Biochemist: The target is a bacterial Tc1-like transposase DDE domain-containing protein.

Target sequence: MGLDNVDVWFQDEARFGQQNTTTRLWAKRGSRPRAVKQQQFEYAYLFGSACPARGIGEALVVPWVNKDIMVEHLKQISAVTEKGRHAVVIMDGAGWHTDDIAEQFSNVSIIKLPPYSPELNPIEQVWSWLRQHYLANQSFTDYQDIVSKVCTAWNRFLERADRVTQKCTRDWIDLIS

Starting minibinder: QEEEKEERLLKIIFKILKFIYEKFKGKSEEVLEAFASQSAKLLSKNPAFELEYEDGYLYLYEKKQ

Predicted structure:
């Protein structure tokens, strides 16, 4: 690798699931019932990262997004980073305050991309791959089913290290080497 | 030895930051200023480097000793 003991990781979050439209009827005995339109949203969030040079990835599937979950995700990346190496994690700058969370890791640094940088972060193509190859034509029965199917899809993506490398390598990382 | 590793790391990080910055040059100044501020925080941990943001350009200076 041309970046002198640095592992470059690309990170993002994606949401998986479906809107459940449920009409519930609430009525007193003997009254004319009214339909109440009740929308239920069953979603899980995937925090996913890929290291194209190593052909590996790490992920968490969780019910919401927050800073503490990002810390847990960075622990995964820190733990798989070999001794003497440093992980530089490139992520889209959603509403996360990341300027201090990497400080607790001696082997992790974060770079937040400016908004609208899809060509710099390949992880969107990983999301597309998951949706097209394993999640297409799926309906989800509940939250646990979403988690199970998303985890399975992610693990299927990782089965081949060459697939991770091919999908996540970006020429611009090589050019700055 | 530890100091040399940190310096090499920060040089790599600077190359990445510079490439990203150049991709957004000529776009929103607010976006570029926010990115430059992040870059300055990330690089300011090593006293061998000095950063200056001026007129839409991010300048890295290596301090000579």
């Amino acid at each position: 690798m041309g970046l002198d003991n640095v592992d470059v990781w690309f990170q993002d979050e994606a949401r998986f699931g479906q809107q459940n439209t449920t009409t519930r009827l609430w009525a007193k005995r003997g009254s004319r019932p009214r339909a109440v339109k009740q929308q239920q949203f069953e979603y899980a969030y995937l925090f996913g990262s890929a290291c194209p040079a190593r052909g590996i990835g790490e992920a968490l599937v969780v019910p919401w997004v927050n800073k503490d979950i990002m810390v847990e995700h960075l622990k995964q990346i820190s733990a798989v980073t070999e001794k003497g190496r440093h992980a530089v994690v490139i992520m889209d700058g959603a509403g996360w305050h990341t300027d201090d969370i990497a400080e607790q890791f001696s082997n992790v640094s974060i770079i937040k991309l400016p908004p609208y940088s899809p060509e710099l972060n390949p992880i969107e193509q990983v999301w597309s791959w998951l949706r097209q190859h394993y999640l297409a034509n799926q309906s989800f029965t509940d939250y646990q089913d979403i988690v199970s199917k998303v985890c399975t899809a992610w693990n299927r993506f990782l089965e081949r290290a060459d697939r991770v490398t091919q999908k996540c390598t970006r020429d611009w990382i090589d050019l700055i080497s | 030895q530890e100091e040399e590793k940190e310096e090499r790391l920060l040089k790599i990080i600077f190359k990445i930051l510079k490439f990203i910055y150049e991709k957004f040059k000529g776009k929103s100044e607010e976006v570029l200023e926010a990115f430059a501020s992040q870059s300055a925080k990330l690089l300011s941990k090593n006293p061998a480097f000095e950063l200056e943001y001026e007129d839409g350009y991010l300048y890295l200076y290596e301090k000579k000793q």

Structural biologist: All the structures and binding outcomes here are computed predictions, not measurements.

Biochemist: What happens with L9→S and F24→I in the binder's first helix, plus Q38→W in its second?

Structural biologist: The starting design has no reliable pose, so the old residues have no assignable contacts. This mutant underperforms it in silico and is also unplaced, leaving the decline unexplained.

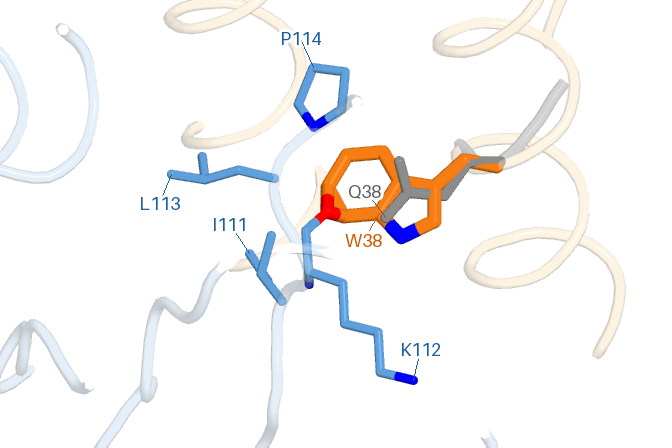
Q38→W near target I111, K112, L113 and P114, with the two binders superposed, the old side chain gray, the new one orange and target residues blue. These views use one predicted model apiece and draw its polar contacts as dashes; a bond that most other predictions lack is treated as absent in the text.

Biochemist: And F19→K and Y21→H in the first helix, with Q38→L?

Structural biologist: Again the original partners are unknown. The combination underperforms the start in silico, with no dependable pose to show why.

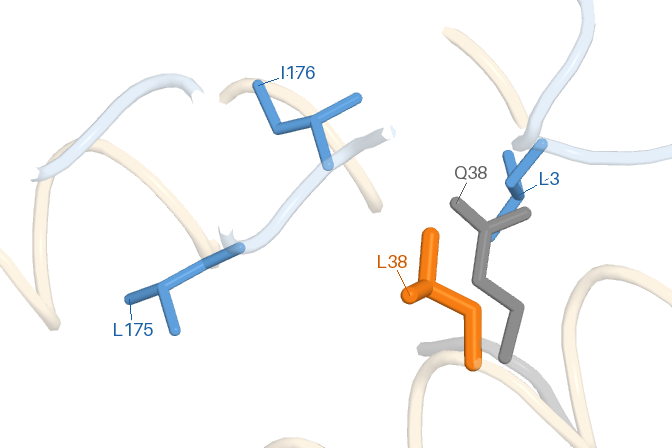
Q38→L near target L3, L175 and I176, with the two binders superposed.

Biochemist: Suppose Q38→L comes with K23→R and F24→M, late in the first helix?

Structural biologist: Neither K23 nor F24 has a known partner. In silico this mutant underperforms the start, and its placement remains uncertain.

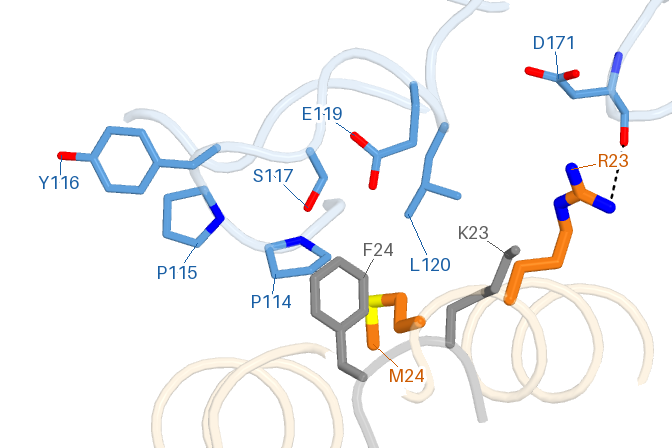
F24→M and K23→R near target P114, Y116, L120 and D171.

Biochemist: What about F24→M and Q38→L with L42→E in the second helix and P47→G in a loop?

Structural biologist: From the same unplaced start, the set underperforms in silico. No trustworthy interface emerges, so the starting design remains the current lead.

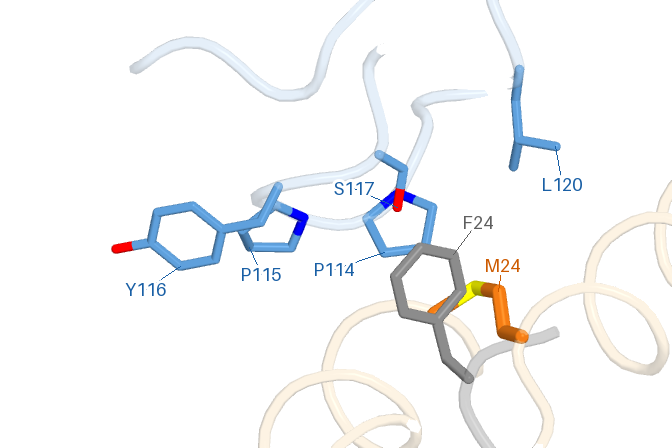
F24→M near target P114, P115, Y116 and L120.

Biochemist: How do K23→R and F24→M fare with K27→Y, in the loop between the helices?

Structural biologist: K27 also lacks assignable contacts. This mutant outperforms the start in silico and becomes the current lead, now with a credible pose. R23 rests against target L120, while M24 and Y27 meet target P114. Y27 also hydrogen-bonds to the target backbone at P115 and Y116. Tyrosine plausibly suits this loop by offering both a ring and a hydroxyl. However, the earlier mutant with R23 and M24 also carried L38, so keeping Q38 could matter too.

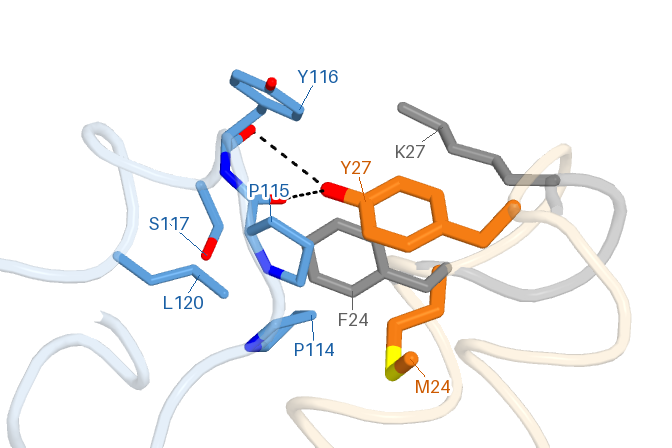
F24→M and K27→Y near target P114, P115, Y116 and L120.

Biochemist: What does R8→K do, early in the first helix?

Structural biologist: R8 only grazes target N5. The mutant performs about level with the current lead in silico. K8 makes no lasting contact, so there was probably little to lose. R8 stays.

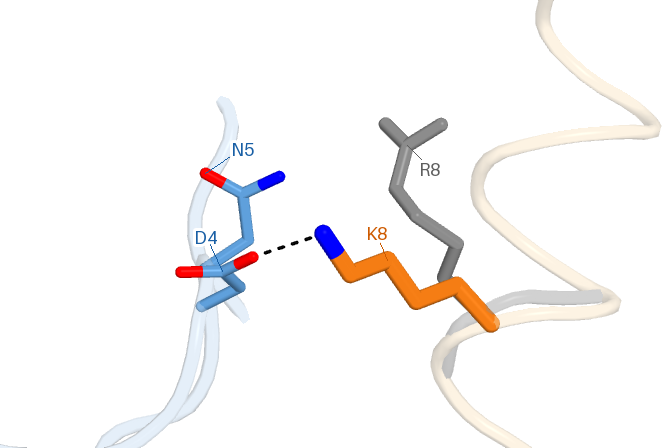
R8→K near target D4 and N5.

Biochemist: And I12→T, one turn along?

Structural biologist: I12 lies against target L3 and V6. Threonine outperforms it in silico and is carried forward. T12 keeps both contacts and adds a hydrogen bond to target N5, so a small branched side chain with a hydroxyl seems to suit this partly polar patch. Elsewhere, binder I16 reaches target L3, and Y27 trades its backbone bond with target Y116 for a bond to E119. Those shifts may contribute.

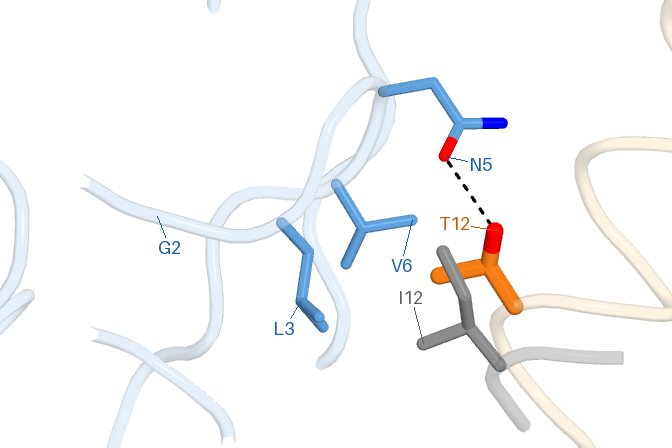
I12→T near target L3, N5 and V6.

Biochemist: What about I13→Y, K15→E and I20→V in the first helix, with L42→M?

Structural biologist: I13 touches target V88, and I20 nestles against target L113 and W172. K15 brushes target L175, as L42 does I110 and I111. In silico the mutant underperforms the current lead by a wide margin, and the pose becomes unreliable. Shortening I20 might loosen the hydrophobic packing, but no single substitution can be blamed.

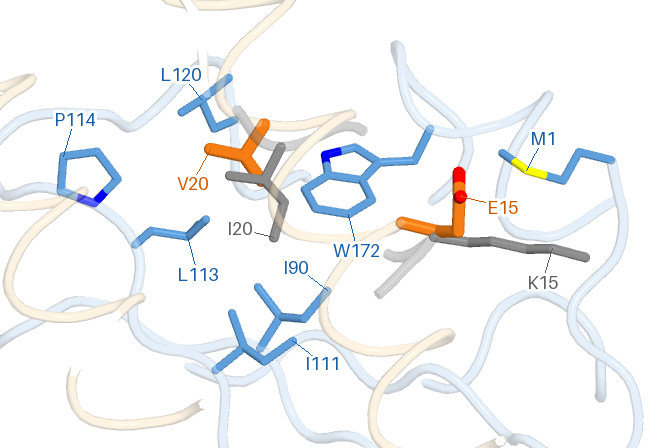
I20→V and K15→E near target I111, L113, P114 and W172.

Biochemist: And T12→E, F19→W and L42→I?

Structural biologist: T12 has its contacts with target L3, N5 and V6, F19 leans on target W172 and L175, and L42 skims target I110 and I111. The mutant roughly matches the current lead in silico and is not adopted. E12 bonds to target N5 and the backbone from D4 to V6, but brings its negative charge close to D4. W19 adds target D171, while I42 remains marginal. Repulsion may offset the extra contacts.

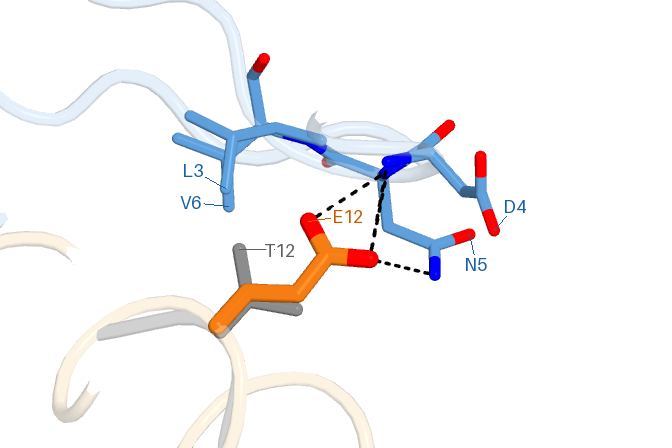
T12→E near target L3, D4, N5 and V6.

Biochemist: What about reversing a charge in the second helix with K41→E?

Structural biologist: K41 has no persistent target contact. The mutant underperforms the current lead in silico. E41 finds no partner either, and binder T12 loses its hydrogen bond to target N5. The contacts don't explain that distant effect.

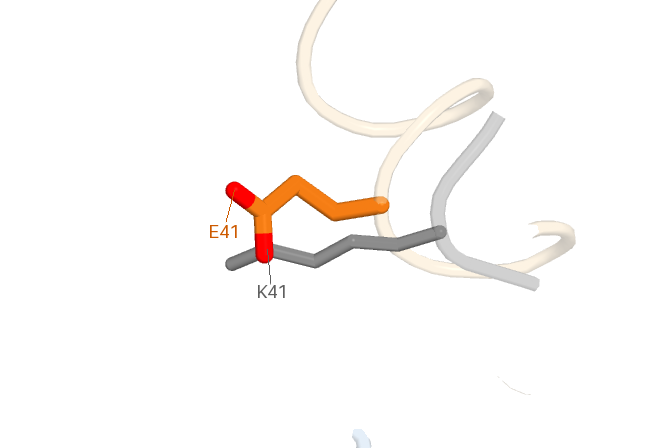
K41→E, with no target residue close enough to draw.

Biochemist: And L43→I, in the same helix?

Structural biologist: L43 likewise has no steady hold on the target. This mutant outperforms the current lead in silico and replaces it. I43 makes no lasting contact itself, but binder Y27 gains a hydrogen bond to target S117, and I13 eases away from target V88. Altered packing within the binder is a possible, unconfirmed cause.

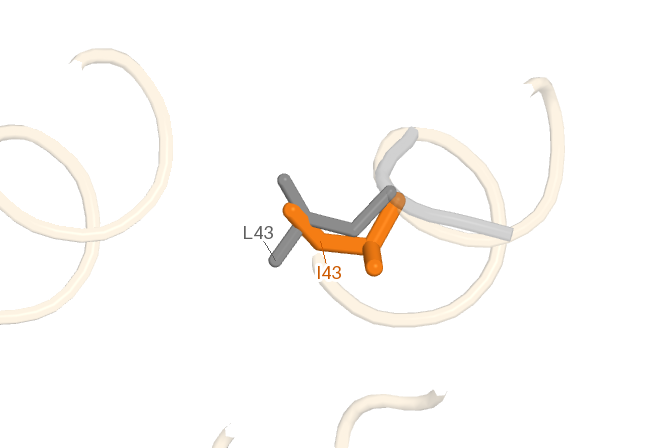
L43→I, with no target residue near enough to show.

Biochemist: How does I13→Y do alone?

Structural biologist: I13 now just brushes target V88 and S109. In silico, tyrosine underperforms it, so I13 stays. Y13 sits against both residues and hydrogen-bonds to S109. In the second helix, L42 settles onto target I111, while F35 moves from there to target P114. The bulky ring may shift how the helices sit, outweighing its new bond.

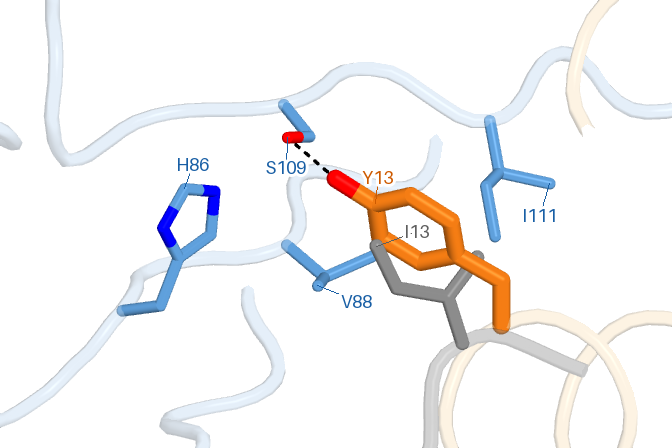
I13→Y near target H86, V88, S109 and I111.

Biochemist: What about I13→S, Q38→Y and L42→N?

Structural biologist: I13 and L42 touch the target only lightly, while Q38 lies along target K112 and hydrogen-bonds to its backbone. The mutant underperforms the current lead heavily in silico and has no dependable pose. Making two hydrophobic positions polar could weaken the binder's core or the edge of its interface, though their effects aren't separated.

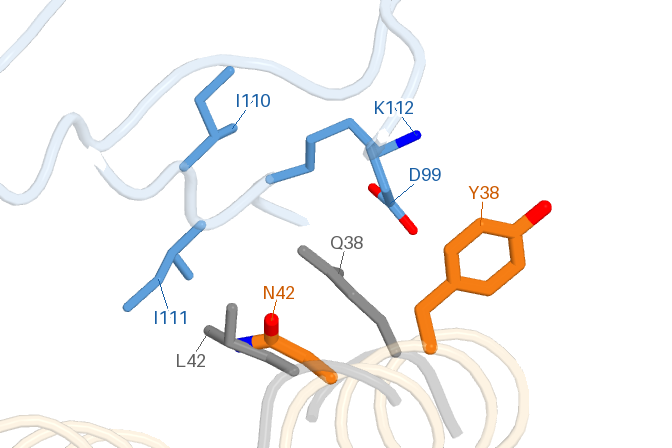
Q38→Y and L42→N near target D99, I110, I111 and K112, with the two binders superposed.

Biochemist: And K5→W in the first helix, with A34→L, Q38→Y and K41→E in the second?

Structural biologist: K5 touches target G84, Q38 holds target K112, and A34 and K41 lack steady partners. Together the substitutions outperform the current lead in silico, and all are kept. W5 lies against target N5 and H86, Y38 preserves both interactions with K112, and L34 and E41 make no lasting contact. Binder F19 gains target I176 and R23 gains target W172, although I20 leaves W172. The broad aromatic rings may improve the fit, but none earns individual credit. E41 was unfavorable alone, so it may simply be tolerated here.

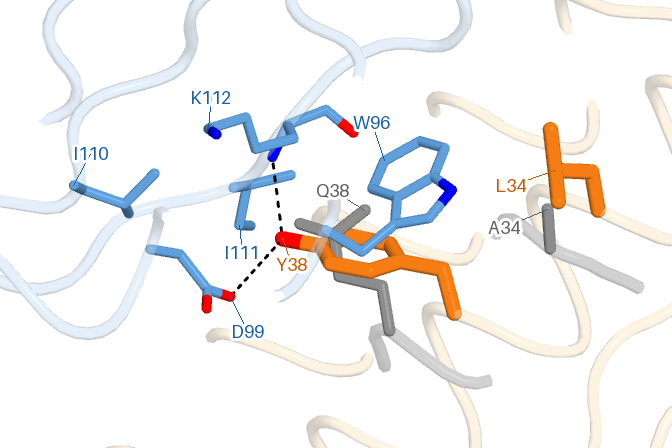
Q38→Y and A34→L near target W96, D99, I111 and K112.

Biochemist: What does F19→K do by itself?

Structural biologist: F19 covers target W172, L175 and I176. The lysine mutant underperforms the current lead in silico and is dropped. K19 retains only W172, and binder Y27 loses its contact with target S117 and its bond to E119. A flexible, charged side chain probably covers this hydrophobic patch less well than a ring.

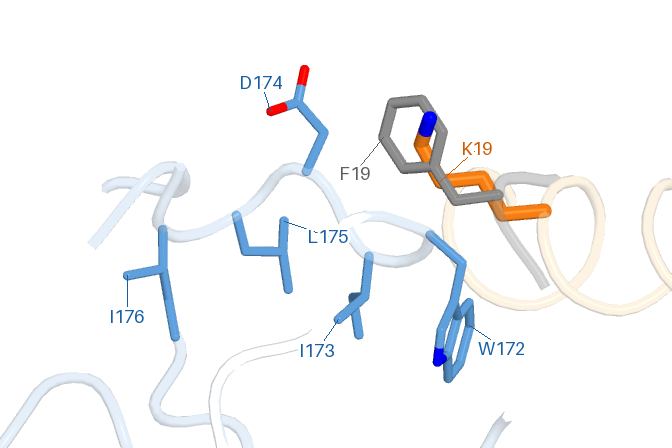
F19→K near target W172, L175 and I176.

Biochemist: Which design is best overall?

Structural biologist: The one carrying K5→W, I12→T, K23→R, F24→M, K27→Y, A34→L, Q38→Y, K41→E and L43→I. It far outperforms the start in silico, with a confidently predicted interface.

Its sequence is: QEEEWEERLLKTIFKILKFIYERMKGYSEEVLELFASYSAELISKNPAFELEYEDGYLYLYEKKQ

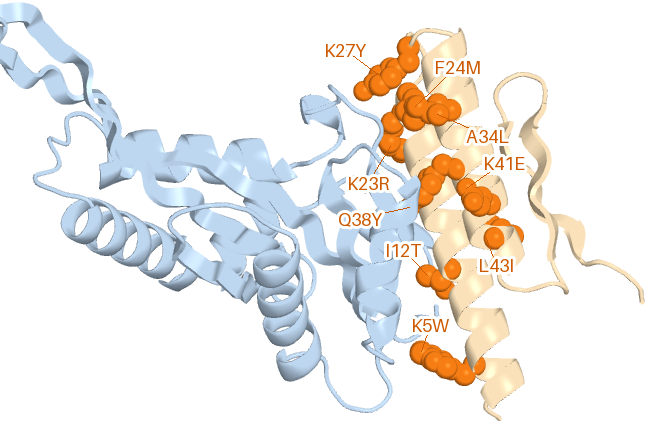
The final complex, with the target pale blue, the binder pale orange and side chains that differ from the start as orange spheres.

Biochemist: So what does this target want from a binder?

Structural biologist: The predictions favor a hydrophobic face along the first helix. Binder I16, L17 and I20 cover target V88, I111 and L113, while an aromatic residue at binder position 19 meets target W172, L175 and I176. Binder M24, V31 and F35 gather around target P114.

At the edges, they favor rings and polar groups. Binder W5 meets target H86, and a small threonine at position 12 fits beside target V6. Binder Y27 hydrogen-bonds to target E119, and Y38 to the backbone of target K112. Binder R8 and R23 form salt bridges with target D4 and D171 respectively, while K15 bonds to the target's C-terminal backbone.

The predictions argue against lysine at binder position 19, tyrosine at 13 and glutamate at 41 on its own. More tentatively, they discourage making positions 13 and 42 polar together. Extra contacts alone do not guarantee stronger predicted binding.